Scientist: The target is a plasmid stabilization protein from Roseateles: MKVCLHVEAQSDLLSIRKYIAARNQRRASSFVRELLDKIEGLAQMGDSFPVIARYARSGLRRRIHGNYQIIYRVFEEENTVDVLYVLHTSRDNVAFLAAWE

The starting nanobody, numbered sequentially rather than by an antibody scheme, is: EVQLVESGGGLVQPGGSLRLSCAASGFTFSFYYMSWVRQAPGKGLEWIGRIGLSGRTDYNPSLKSLVTISRDNSKNTLYLQMNSLRAEDTATYYCARENHYRGQTEYIWGQGTTVTVSS

Folding the sequences together gives this model.
């Protein structure tokens, strides 16, 4: 199973790096590396993390790392894990996720 | 513009070793699976292997003992180390960026670098 980083998730990762780098550039790089490791790990353990109840019809799941949540879903028939967003954990009910209800 | 430029090809003797490089630009290198593929003269494409976002590798079983794929995300560079080369390893070697979408894999290819294994 392979991971696809959607363009929104890629943008999220770049924004997270930029935000952390304003305070600590070494930590920005190491933290994004940690997120990418957790993201790639979903190829082996995509069904190990909870379905988000509000978005269960779309099959959205989340994996927490630090203060961030990796929002993804598994397409078993297509042998892919789609990573859609990487959001700060305080953003667990944002308007743009309504499209996934 | 996405660009992949392979280098390090050339003439090598049987039993020798060679490391190929692929310089990537125009995209965030660390966000993509990268792969190596080769094409021997008059033959079809043969997949060598891939490397993931965190450095996990997957190899063609027939080549696994002969090759090592690595990446340096700080240099935007993909590598292919080949050992114990034989005449049958003569080919054009391509690096590729994998774009996975809904169970489909699309590739963006480099121009290739030619390896000739000959006395």
């Amino acid at each position: 199973m392979k991971v696809c980083l959607h363009v929104e998730a890629q943008s999220d990762l770049l924004s997270i790096r930029k935000y952390i780098a304003a305070r600590n550039q070494r930590r920005a790089s190491s933290f994004v590396r940690e997120l990418l490791d957790k993201i790639e790990g979903l190829a082996q353990m995509g069904d190990s993390f909870p379905v988000i109840a509000r978005y269960a019809r779309s099959g959205l799941r989340r994996r927490i790392h630090g203060n961030y949540q990796i929002i993804y879903r598994v397409f078993e028939e297509e042998n892919t894990v789609d990573v859609l967003y990487v959001l700060h954990t305080s953003r667990d009910n944002v308007a743009f996720l309504a499209a996934w209800e | 513009e996405v660009q992949l430029v392979e280098s390090g090809g050339g003439l090598v003797q049987p039993g020798g070793s060679l490391r190929l490089s692929c310089a990537a630009s125009g995209f965030t290198f660390s966000f993509y699976y990268m792969s190596w593929v080769r094409q021997a003269p008059g033959k079809g494409l043969e997949w060598i292997g891939r490397i993931g976002l965190s450095g996990r590798t997957d190899y063609n079983p027939s080549l696994k003992s002969l090759v090592t794929i690595s990446r340096d995300n700080s240099k935007n560079t993909l590598y292919l180390q080949m050992n114990s080369l034989r005449a049958e390893d003569t080919a054009t070697y391509y690096c590729a960026r994998e774009n996975h979408y809904r169970g489909q894999t699309e590739y963006i290819w480099g121009q290739g670098t030619t390896v000739t294994v000959s006395s």

Colleague: Every effect discussed here, like every structure, comes from computer prediction rather than measurement.

Scientist: What do S54A in CDR2 and H100Q in CDR3 do together?

Colleague: Computed binding goes up, and this variant becomes the baseline. A54 gives up serine's side-chain hydrogen bond to target E40 but keeps the backbone one, and rests against target D37 and E40. Binder G55 and R56 add backbone bonds to that glutamate. Position 100 trades contact with target K2 for a hydrogen bond to the backbone of target L5. Either replacement could be responsible.

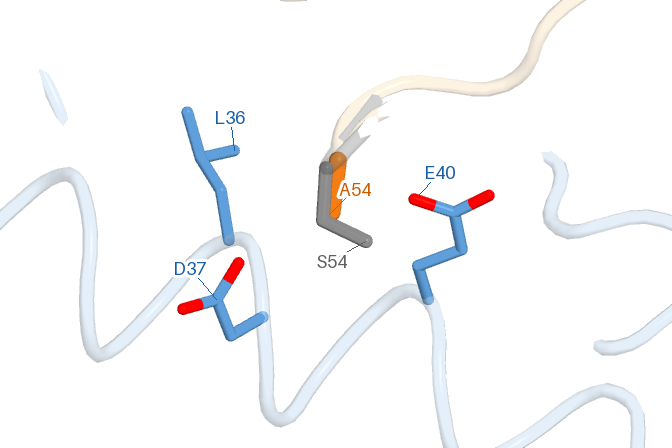
S54A beside target L36, D37 and E40, with the old side chain gray, the new one orange and target residues blue. The close-ups each come from a single predicted structure, whose polar contacts are dashed; the text counts only contacts that most of the models share.

Scientist: How about Y32N with Y33F in CDR1?

Colleague: Predicted binding is weaker, so both tyrosines stay. Position 32 only grazes target Q10 either way. Binder Y33 lies against target K2 and V3 and hydrogen-bonds to the V3 backbone, whereas phenylalanine keeps only the packing against V3. The missing hydroxyl is a plausible cause, though it isn't isolated.

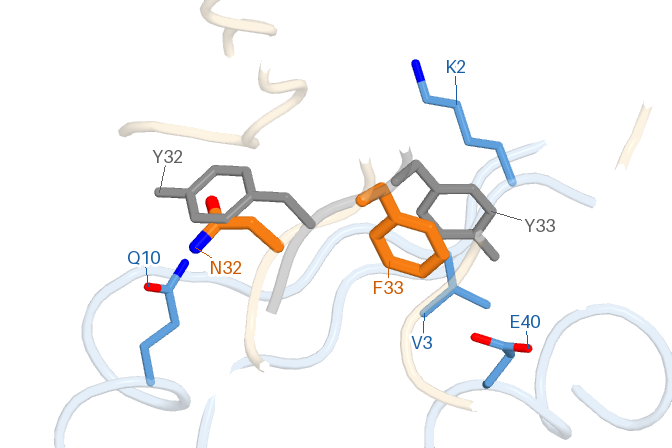
Y33F and Y32N with target K2, V3, Q10 and E40.

Scientist: And F31K with Y33Q, in the same loop?

Colleague: That is a large predicted loss, and the nanobody can no longer be placed reliably. In the baseline, F31 sits among target L5, Q10, L13, L14 and L36. A charged lysine probably suits that leucine-rich patch poorly, but the ring at binder position 33 disappears too.

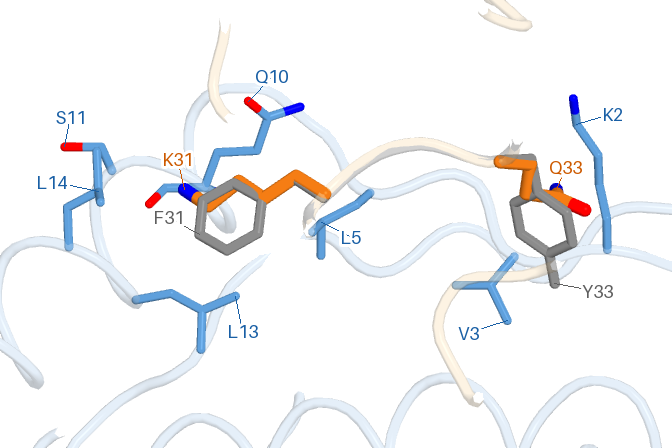
F31K and Y33Q laid onto the baseline pose, with target K2, V3, L5, Q10, L13 and L14.

Scientist: What about one replacement in each CDR: Y33V, G52N and Y101F?

Colleague: Computed binding drops sharply. The replacements affect the tyrosine that bonds to target V3, a glycine next to target E40, and a tyrosine touching target V7. With no trustworthy model of the new complex, the contacts can't tell us which matters most.

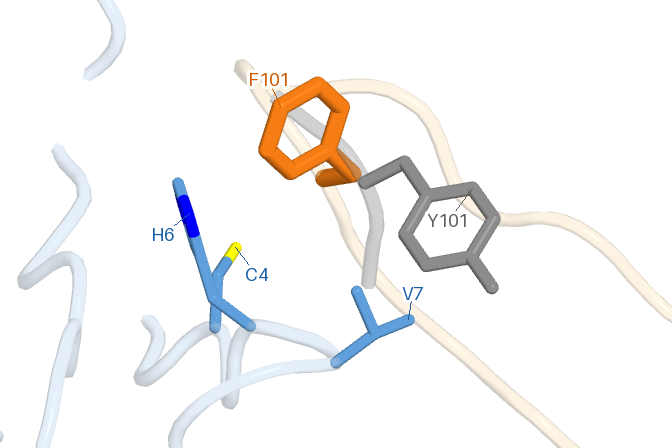
Y101F near target C4, H6 and V7.

Scientist: What does G52I do alone?

Colleague: It is predicted to be very damaging, leaving the binding mode uncertain. Binder G52 hardly contacts target E40, so there is little direct interaction to lose. More likely, a bulky, branched side chain doesn't fit here or distorts CDR2.

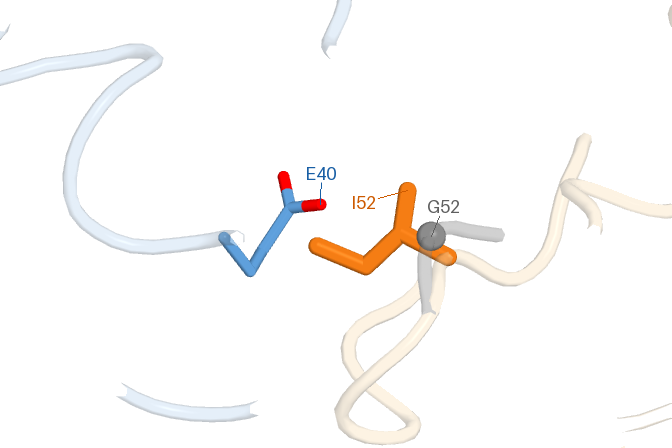
G52I next to target E40.

Scientist: And F31I alone?

Colleague: Predicted binding is far weaker, with no dependable placement. Isoleucine is still hydrophobic, so that property alone seems insufficient. The patch around target L5, L13, L14 and L36 may need the reach and flat face of phenylalanine's ring.

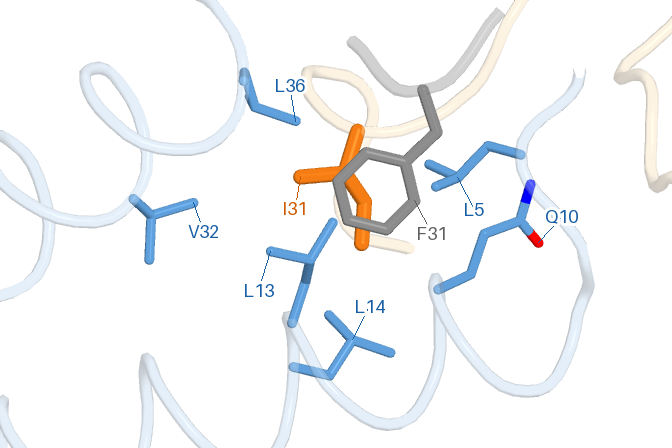
F31I among target L5, Q10, L13, L14, V32 and L36.

Scientist: How does Y32Q in CDR1 fare with G55K in CDR2?

Colleague: Computed binding goes down steeply, and the new contacts can't be assigned. Binder Y32 only brushes target Q10, while G55 bonds to target E40 through its backbone. Glycine may permit a turn that lysine disfavors, although Y32Q could contribute.

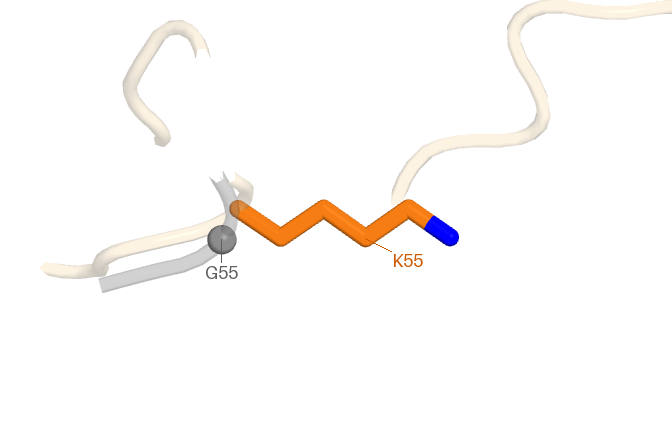
G55K, with no target residue close enough to be drawn.

Scientist: Suppose the variant has Y32D, Y33I and R56K.

Colleague: The predicted loss is large, and no convincing complex emerges. Isoleucine cannot reproduce the tyrosine's side-chain bond to target V3. Lysine keeps the charge of binder R56, which lies against target E40 and Q44, but changes its shape. Neither effect can be separated from the new charge at position 32.

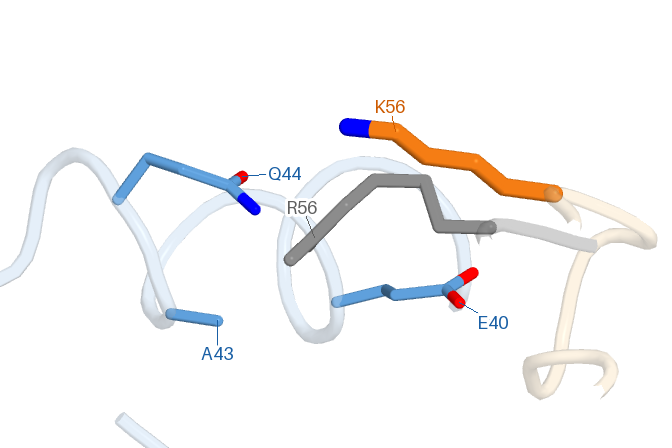
R56K beside target E40, A43 and Q44.

Scientist: What happens with R102K in CDR3?

Colleague: Predicted binding is about unchanged, and the baseline keeps arginine. R102 touches target F75 and E78 and forms a salt bridge with target D82, but also sits near the positive target R73. Lysine makes no lasting contact. Perhaps attraction and repulsion roughly cancel, or these contacts simply contribute little.

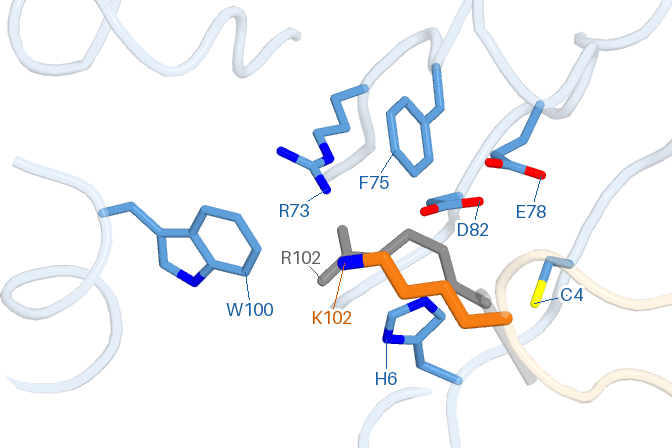
R102K with target R73, F75, E78 and D82.

Scientist: What about S30D, F31D and Y33W, all in CDR1?

Colleague: Together they are predicted to be severely damaging, with no reliable docking arrangement. Binder S30 has only a glancing contact with target L36 to lose. Aspartate at 31 would put a charge into the leucine patch, and tryptophan at 33 might crowd target K2 and V3.

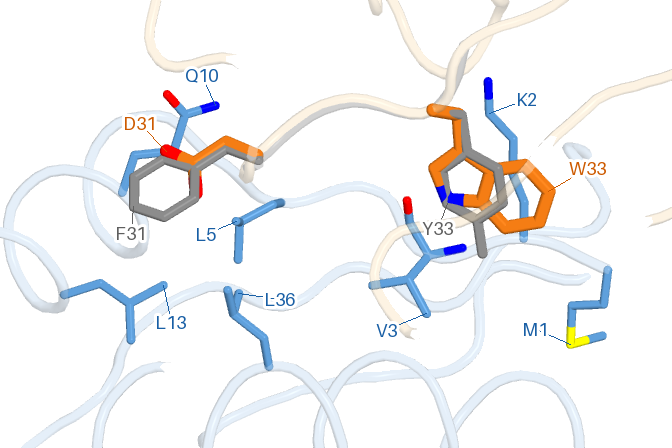
Y33W and F31D laid onto the baseline pose, with target K2, V3, L5, Q10, L13 and L36.

Scientist: And S30E in CDR1 with L53Y in CDR2?

Colleague: That gives a predicted gain, and both enter the baseline. E30 forms a salt bridge with target R17 and leans on target L36. Binder L53 offers just a backbone bond to target E40. Y53 keeps it, nestles against target V3, L5, L36, I39 and E40, and hydrogen-bonds to the V3 and L5 backbones. Tyrosine seems suited to this spot between helix and strand, with a ring for the nonpolar side chains and a hydroxyl for the strand's backbone. Each replacement's share is unknown.

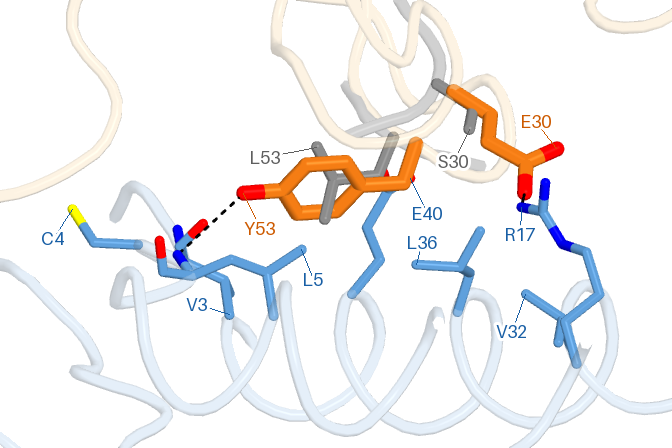
L53Y and S30E with target V3, L5, R17, L36 and E40.

Scientist: What does G52A do on that baseline?

Colleague: Predicted binding is stronger, so alanine is carried forward. It presses against target E40, which glycine scarcely reaches, and binder G55 regains a backbone bond to E40 lost in the previous step. Given the isoleucine result on the earlier baseline, there appears to be room for a methyl group but little more.

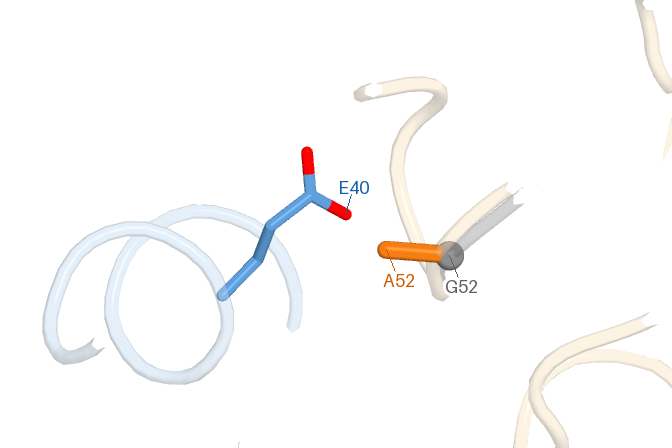
G52A next to target E40.

Scientist: How about E30R, Y33F and Y53G?

Colleague: Computed binding falls a long way, and the nanobody's position becomes uncertain. Arginine would face target R17 with a like charge, phenylalanine lacks the hydroxyl for target V3, and glycine removes the ring lying between strand and helix. Any of these could hurt.

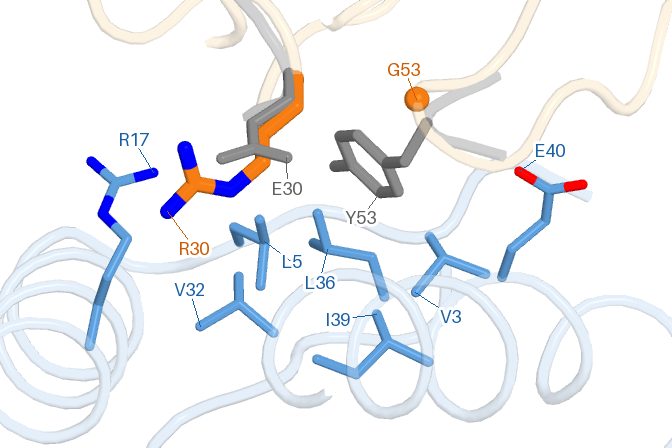
Y53G and E30R laid onto the baseline pose, with target V3, L5, R17, L36, I39 and E40.

Scientist: What comes of Y32F, R56S and Q104S?

Colleague: The combination is predicted to be advantageous and becomes the baseline. S56 retains arginine's backbone bond and packing with target E40 and adds a side-chain hydrogen bond to it. Position 32 still only skims target Q10, and position 104 in CDR3 has no persistent contact before or after. Binder Y101 also picks up contact with target C4. The serine's new bond is a tempting explanation, but no variant tests it alone.

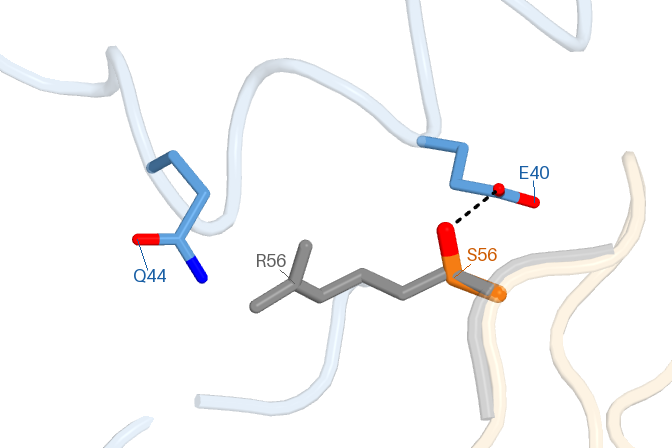
R56S beside target E40 and Q44.

Scientist: And Y53S and S56N in CDR2, with N99Y in CDR3?

Colleague: Predicted binding is much weaker, without a credible arrangement of the two chains. Serine at 53 is probably too short to reach the backbone of target V3 and L5. The other replacements may disturb the bonds from binder S56 to target E40 and from the binder N99 backbone to target K2.

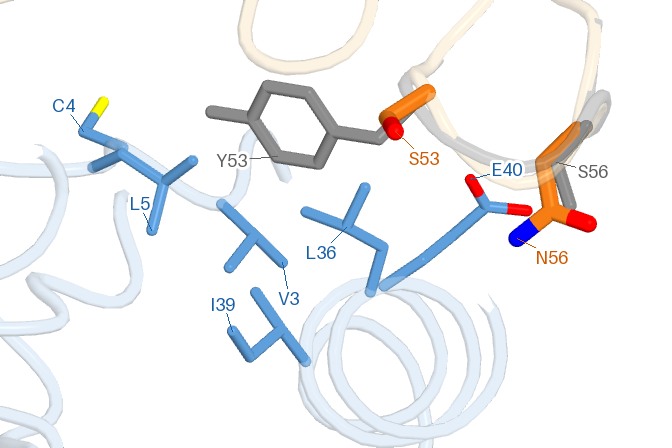
Y53S and S56N laid onto the baseline pose, with target V3, L5, L36, I39 and E40.

Scientist: What about Y53M with Y101T?

Colleague: There is a large predicted loss, though the new contacts can be read. Methionine still touches target V3 and L5 but cannot bond to their backbones, and contact with target L36 and I39 goes. Threonine at 101 loses the tyrosine's packing against target C4 and H6. Both replacements thin the contacts around the target's first strand, so either may be to blame.

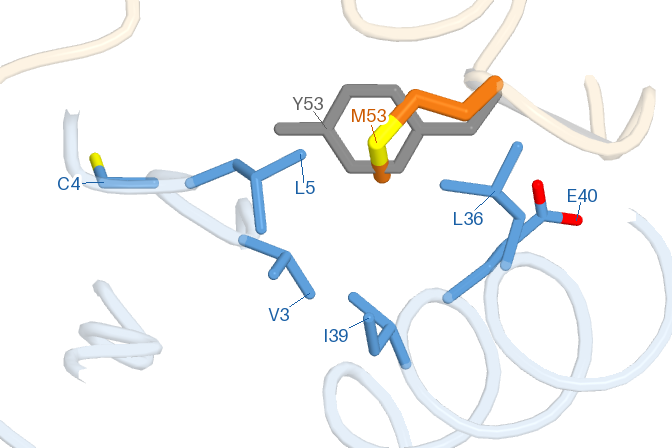
Y53M among target V3, L5, L36, I39 and E40.

Scientist: What if A52G, A54S and Q100H restore those starting residues?

Colleague: Computed binding goes far down, so the baseline stands. G52 loses most of its contact with target E40. H100 lies against target K2 and C4 instead of bonding to the L5 backbone. Nearby, binder N99 loses its bond to target K2, and binder Y101 leaves target C4 and H6. S54 gains a hydrogen bond to target D37, and binder T105 one to target K2, but these apparently don't compensate.

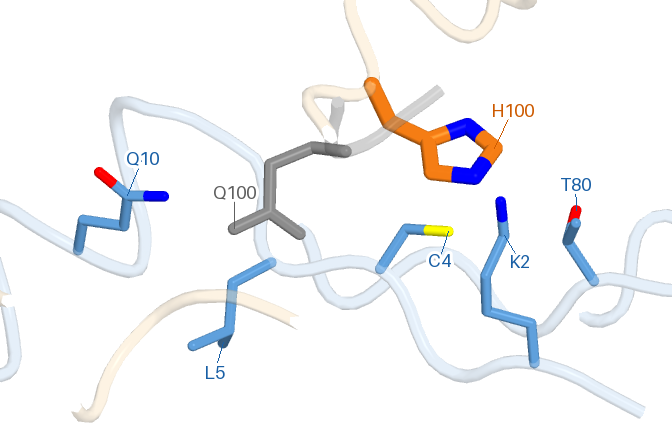
Q100H with target K2, C4, L5, Q10 and T80.

Scientist: Which design comes out best overall?

Colleague: The one carrying S30E, Y32F, G52A, L53Y, S54A, R56S, H100Q and Q104S. Its predicted binding is far stronger than the starting nanobody's, and its interface is modelled with confidence. Its sequence is: EVQLVESGGGLVQPGGSLRLSCAASGFTFEFFYMSWVRQAPGKGLEWIGRIAYAGSTDYNPSLKSLVTISRDNSKNTLYLQMNSLRAEDTATYYCARENQYRGSTEYIWGQGTTVTVSS

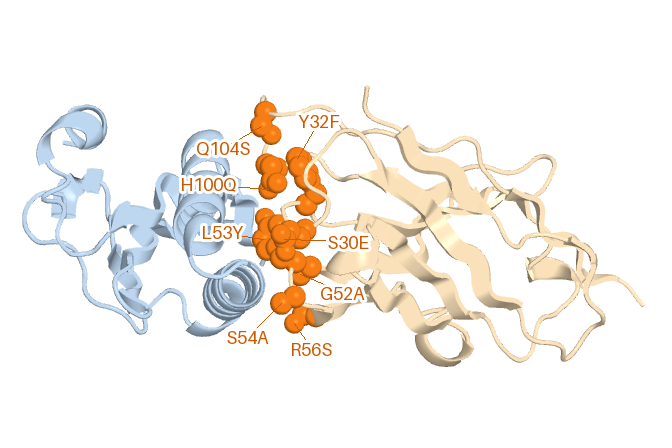
The whole final complex, with the target pale blue, the binder pale orange and side chains that differ from the start as orange spheres.

Scientist: So what does this target want from a binder?

Colleague: The predictions favor aromatic rings on its hydrophobic surface and hydrogen bonds to the backbone of its first strand. Binder F31 covers the leucine patch, and Y53 both packs and bonds to target V3 and L5. Binder Y33 and Q100 add bonds to that backbone, while Y101 covers target C4 and H6.

Around target E40, the predictions favor small CDR2 residues: A52 for packing, and A54, G55 and S56 for hydrogen bonds, mostly through their backbones. Complementary charges complete the modelled interface, pairing binder E30, E98 and R102 with target R17, K2 and E78 respectively, although lysine at 102 is predicted to be tolerated on an earlier baseline.

The clearest things to avoid, each seen in a single replacement, are losing the ring at 31 and putting a bulky residue at 52. Every variant that replaces Y33, Y53 or Y101 also shows a predicted loss, but always alongside other replacements, so the case for each tyrosine is less direct.